A minibinder against a bacterial DUF59 domain-containing protein

Let's begin with the surface our binder covers on this bacterial DUF59 domain-containing protein. At one end lies the target's first helix, with leucine and aromatic side chains exposed. At the other, loops, strands and another helix form a patch rich in charged residues.

Here is the target: MGLKDWFNRKAAEIAEEDKERKMRLERDIIMALRQVYDPEIPVNVYDLGLIYEVKVDDDHNVYIQMTLTAPNCPMADYVMEQVRTAVEDVPGVVSAKIDLVFEPVWDKSRMSEEALVELGLDD

And here is our starting binder, 81 residues with two helices: SRAILEAIGTRLFETKARIRRALREVRRRKHKAERALEKHGRPEDRRKIERLSPPEEILERRLKRMEKIIAGYRAFAAALD

Structure prediction before any mutation:
Amino acid sequence: MGLKDWFNRKAAEIAEEDKERKMRLERDIIMALRQVYDPEIPVNVYDLGLIYEVKVDDDHNVYIQMTLTAPNCPMADYVMEQVRTAVEDVPGVVSAKIDLVFEPVWDKSRMSEEALVELGLDD
Amino acid sequence: SRAILEAIGTRLFETKARIRRALREVRRRKHKAERALEKHGRPEDRRKIERLSPPEEILERRLKRMEKIIAGYRAFAAALD
Repeated sequence: MGLKDWFNRKAAEIAEEDKERKMRLERDIIMALRQVYDPEIPVNVYDLGLIYEVKVDDDHNVYIQMTLTAPNCPMADYVMEQVRTAVEDVPGVVSAKIDLVFEPVWDKSRMSEEALVELGLDD
Repeated sequence: SRAILEAIGTRLFETKARIRRALREVRRRKHKAERALEKHGRPEDRRKIERLSPPEEILERRLKRMEKIIAGYRAFAAALD
């Protein structure tokens, strides 16, 4: 019941508030990603399973690891810039860094079930 | 009294939080100007980056100072128990 315990509880409350803020930011980022569409498949990049990782650090810098449906897509730079812009437009985001990777290889199994049904690929 | 010591601690945490928010905003504005400079090459974007760097440095130093003050207050509070 001393001041040490008060300090520890207050610090824990602040840490939890920071965690909740980062979680809300991540949710808003995912919503923004659902507004970015692949130029060839009429599905947003998130539901296509092109987004492998979303990380928000304590300074609200965002790291996104993503892929493309094919490794030699001529629209790669366009899609990456659309993702970067969409994420950086989310209120509270300081910056976004997009890391394009080709491992693991993308395939249609990474699509959401809803997207697969809409495209008739749910075999 | 305990209430006064808790009020001091609360104010210290609140001050740190305000500095952190201000620093994130300065960094966000600086980042946007850097992107615009890369895209368009405009002199006004370069000037904006230059104007934002001193306040960024000041806020970084203030944040580090607040962290040290809070750590010292934590140790002081522990010693009172």

Every structure and outcome I describe is computed, by predicting the complex and assessing its interface, and none is measured. Each trial mutates the running best, initially this starting binder.

Our first trial changes Arg24 to Asn, and the binder is predicted to bind more loosely. On the binder's first helix, arginine rests against the target's His60 and Val94. Asparagine keeps only Val94, perhaps because it is too short to span both. The binder's Arg20 also switches its salt bridge from target Asp18 to Asp59.

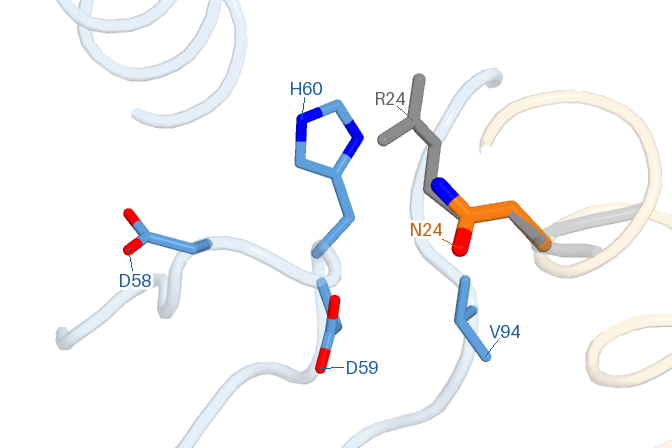
Arg24 to Asn, with the old side chain gray, the new one orange, and target Asp58, Asp59, His60 and Val94 blue. Throughout, dashed lines are the polar contacts of just the one model drawn; the text goes by what most predictions agree on, which may be fewer bonds.

Swapped into the running best, Ile70 to Ala and Asp81 to Leu are predicted to impair binding severely. Ile70 only grazes target Phe7, while the terminal Asp81 hydrogen-bonds to the backbone of target Leu3 and Lys4. A leucine side chain cannot do that, but the variant has no reliable placement, and either mutation could be responsible.

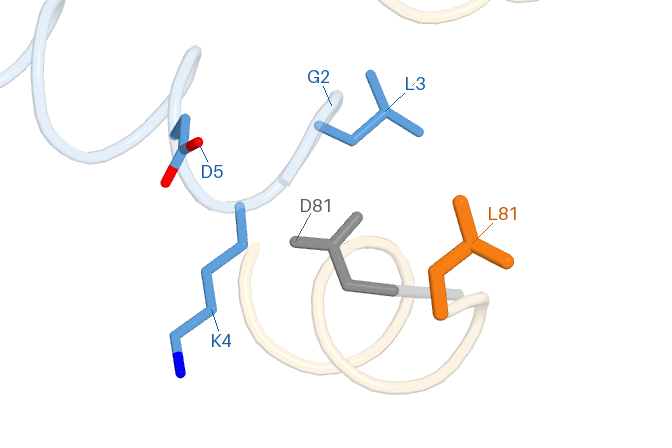
Asp81 to Leu, beside target Gly2, Leu3, Lys4 and Asp5.

In this model, Arg28 to Glu with Arg74 to Leu appears to leave the binder worse at binding. Position 28 moves from target Val94 to Gly92 and Val93. Position 74, on the second helix, keeps target Phe7 but loses its hydrogen bond to Asn8.

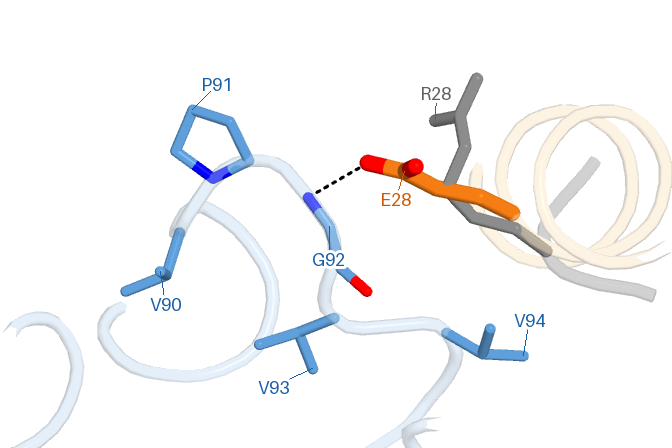
Arg28 to Glu, near target Gly92, Val93 and Val94.

For Arg24 to Ile with Arg35 to Val, predicted affinity stays about level. Isoleucine lies against target Asp59 and His60, while valine gives up salt bridges to target Glu81 and Glu88. A gain may be cancelling a loss, and we keep neither mutation.

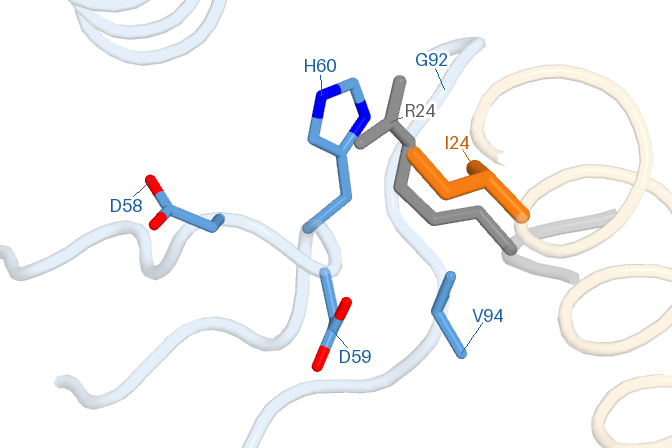
Arg24 to Ile, near target Asp59, His60 and Val94.

After Ile19 to Thr and Glu67 to Lys, the binder is expected to bind as before. Neither position has a lasting contact with the target, before or after.

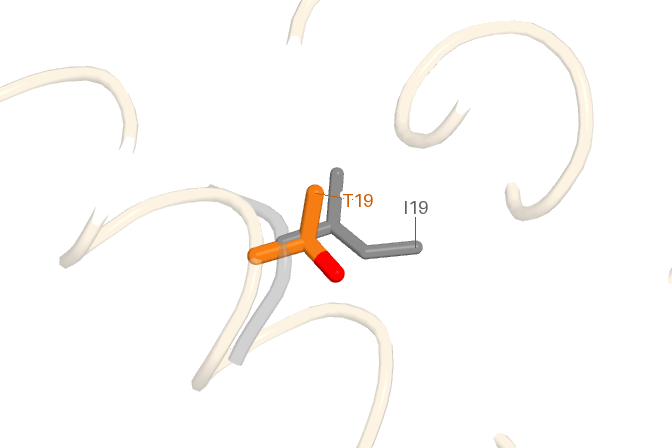
Ile19 to Thr, with no target residue close enough to draw.

Putting in Phe13 to Tyr and Leu80 to Met sharply impairs modelled binding. Phe13 nestles among the target's Phe7, Lys10 and Ile14, whereas Leu80 just brushes its Leu3. An added hydroxyl may suit that greasy patch poorly, though with two mutations and no trustworthy complex, this is conjecture.

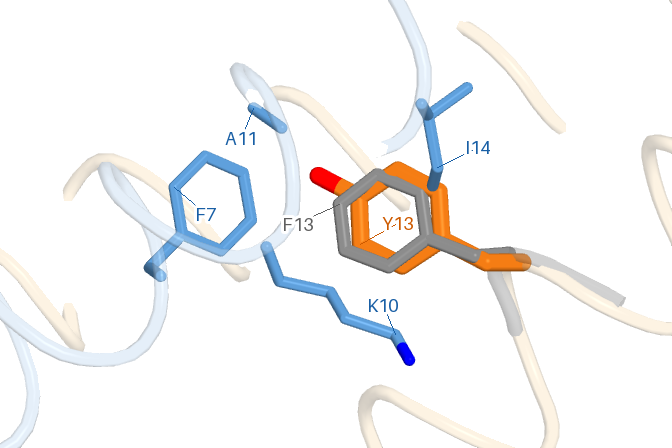
Phe13 to Tyr, laid onto the earlier design's pose, with target Phe7, Lys10, Ala11 and Ile14.

Arg24 to Lys with Ala77 to Asp appears, in this model, to leave the binder far worse at binding. The prediction cannot settle where it sits. Ala77 normally touches target Leu3, where a charge could be costly, but lysine might also disturb the contacts with target His60 and Val94.

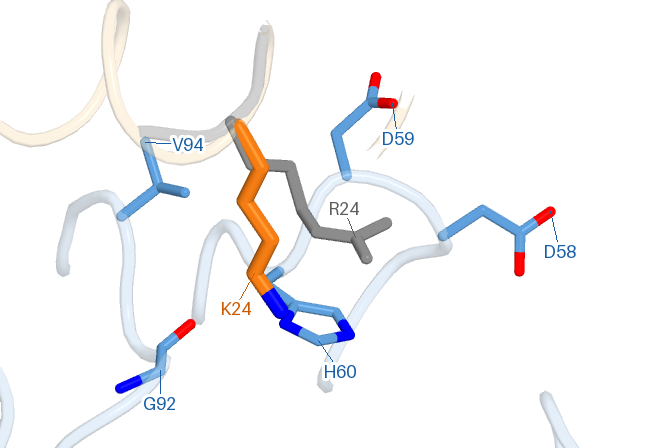
Arg24 to Lys, laid onto the earlier design's pose, near target Asp59, His60 and Val94.

With Arg74 to Ser, expected affinity shows no real departure from the running best. Serine still touches target Phe7, so the lost hydrogen bond to Asn8 seems dispensable. That casts some suspicion on Glu28 in the earlier pair.

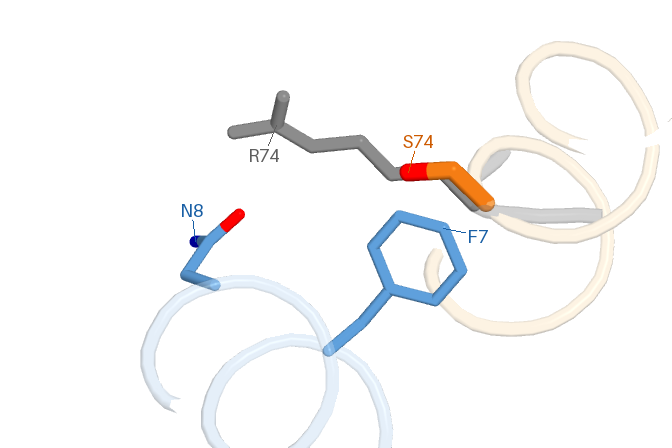
Arg74 to Ser, beside target Phe7 and Asn8.

After Arg20 to Lys together with Arg74 to Ser, the binder is predicted to bind much as it did. Serine behaves as before, and lysine lets go of the salt bridge to target Asp18 at little apparent cost. The starting design remains our running best.

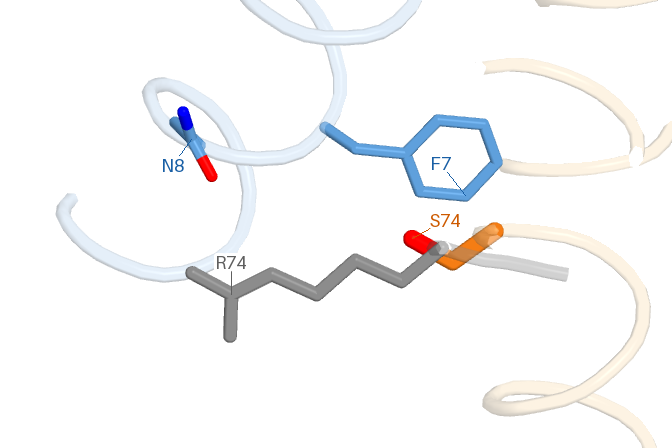
The Arg74 to Ser mutation of this pair, with target Phe7 and Asn8.

Swapped in together, Arg20 to Lys and Arg24 to Ile boost predicted binding. Lys20 trades target Asp18 for a salt bridge with Asp59, and Ile24 sits against His60. The binder's Arg27 now reaches target Val94, and its Arg28 adds target Gly92 and Val93, suggesting a closer fit along that loop. Neither mutation brought a net gain with its earlier partner, so they may cooperate. We carry both forward.

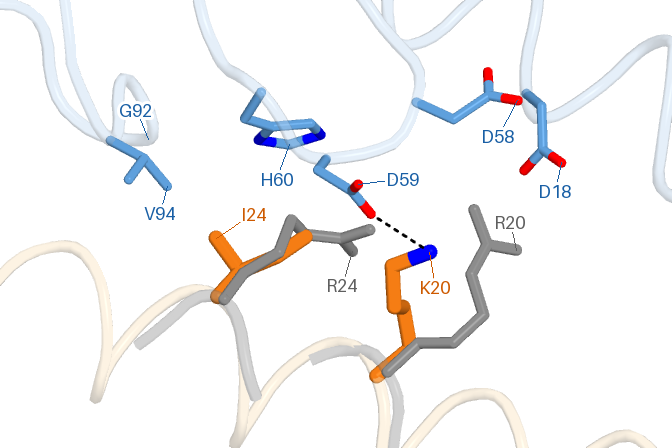
Arg20 to Lys and Arg24 to Ile, with target Asp18, Asp59, His60 and Val94.

In this model, Arg28 to Lys with Arg35 to Gln appears to weaken binding. Lys28 finds hydrogen bonds to the backbone of target Glu88, Val90 and Val93, but neutral Gln35 forfeits the salt bridges to Glu81 and Glu88. That loss may outweigh the new bonds, although this trial cannot separate them.

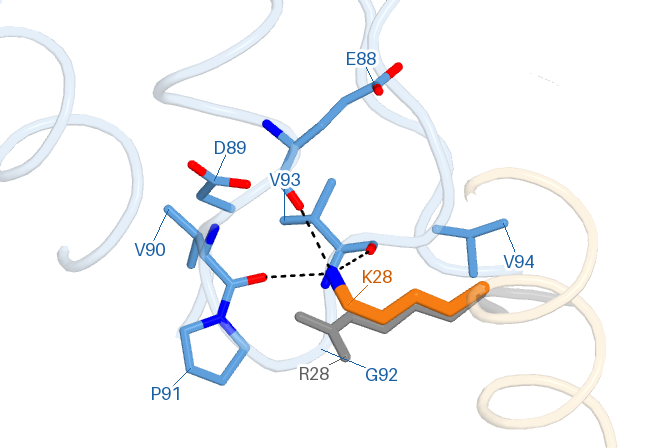
Arg28 to Lys, near target Glu88, Val90, Val93 and Val94.

For Ile24 to Val with Ala77 to Val, computed affinity falls far below the running best. No convincing bound arrangement emerges. One mutation trims the side chain facing target His60, and the other adds bulk against target Leu3. Both replacements of Ala77 accompany large losses, hinting that space is tight there.

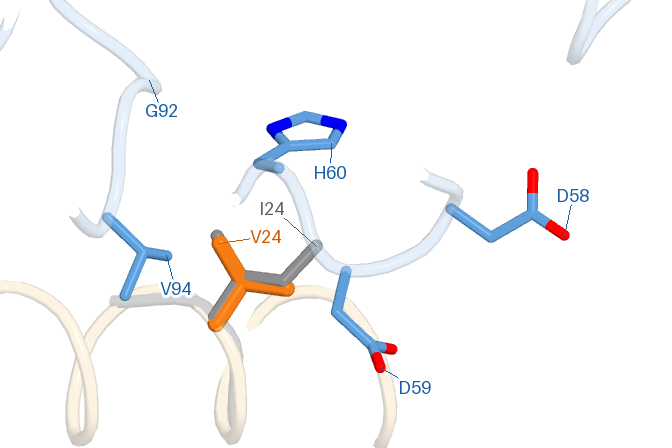
Ile24 to Val, laid onto the earlier design's pose, near target Asp59, His60 and Val94.

After Arg74 to Ser on this newer background, the binder is expected to bind as before. Again the contact with target Phe7 survives and the bond to Asn8 goes. We stay with arginine.

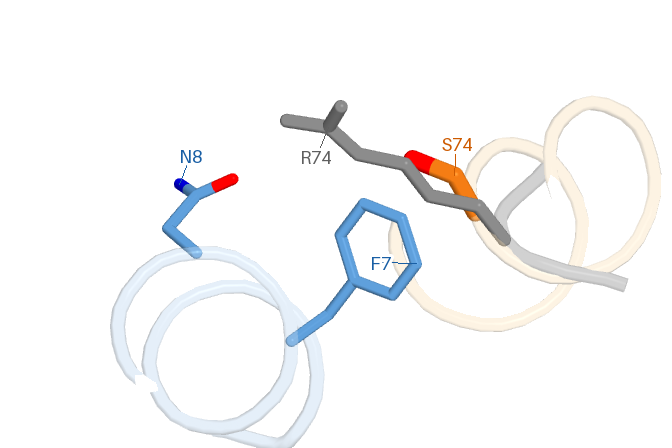
Arg74 to Ser, next to target Phe7 and Asn8.

Introduced alone, Lys32 to Asn is predicted to impair binding. Lysine, on the first helix, forms a salt bridge with target Asp89, while the shorter, neutral asparagine holds no contact. The binder's Arg35 picks up Asp89 but drops target Glu81, which apparently does not compensate.

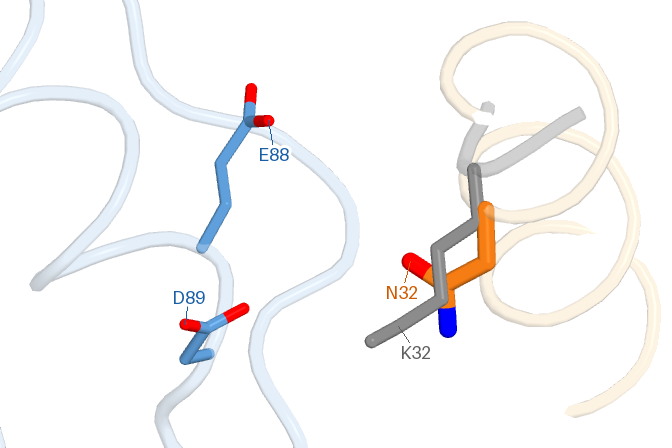
Lys32 to Asn, beside target Glu88 and Asp89.

In this model, Phe13 to Leu appears to leave the binder better at binding. Leucine keeps the target's Phe7, Lys10 and Ile14 and adds Ala11. The binder's Thr10 also gains target Lys10, and its Ala77 gains target Lys4. A smaller nonpolar side chain plausibly lets the helices nest more closely, which would also fit the loss seen with tyrosine. We carry leucine forward.

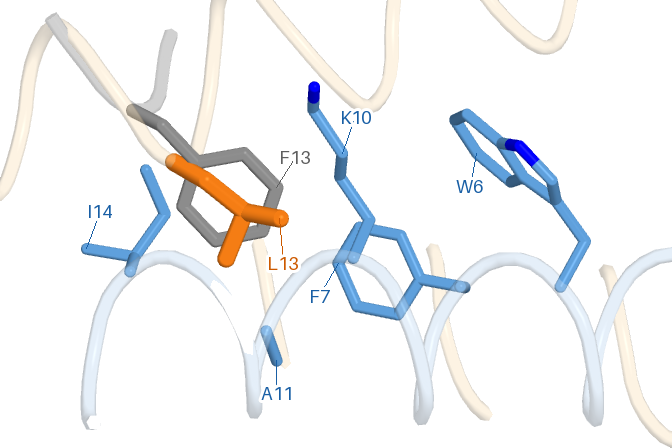
Phe13 to Leu, among target Trp6, Phe7, Lys10, Ala11 and Ile14.

With Arg62 to Thr, predicted affinity is essentially that of the running best. Neither side chain engages the target from this spot on the second helix, and arginine stays.

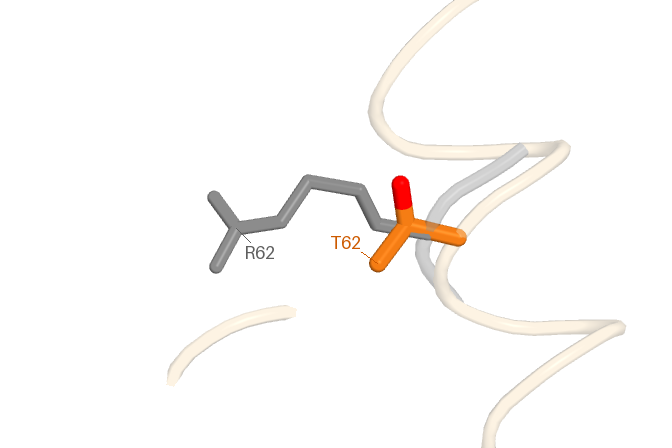
Arg62 to Thr, with no target residue near enough to show.

After Gly72 to Gln, the binder is predicted to bind about as tightly. Glutamine generally suits a helix better than glycine, but neither makes a consistent target contact here, and we keep glycine.

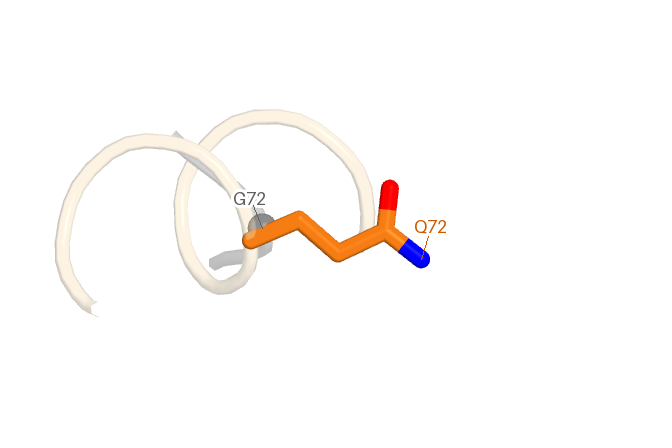
Gly72 to Gln, with no target residue within drawing range.

So our best design carries Phe13 to Leu, Arg20 to Lys and Arg24 to Ile, and is predicted to bind far better than the start.

Here is its sequence: SRAILEAIGTRLLETKARIKRALIEVRRRKHKAERALEKHGRPEDRRKIERLSPPEEILERRLKRMEKIIAGYRAFAAALD

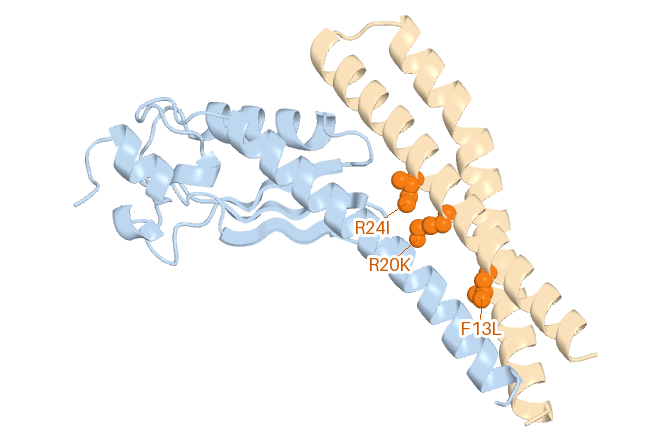
The whole final complex, target pale blue and binder pale orange, with side chains that differ from the start as orange spheres.

What does this target want, then? Against its first helix, the predictions favor a compact nonpolar side chain, leucine, at binder position 13. Against its Asp59 and His60, they favor lysine at 20 paired with isoleucine at 24. They also favor a positive charge at 32 for target Asp89 and, less certainly, arginines at 28 for the loop around target Val93 and at 35 for target Glu88. Position 74 tolerates serine, and the mutations away from the interface change little.

The predictions argue against asparagine at 24 or 32. On the weaker evidence of paired mutations, they also favor avoiding tyrosine at 13, keeping a small alanine at 77 against target Leu3, and keeping aspartate at 81 to hydrogen-bond with the backbone where the target's first helix begins.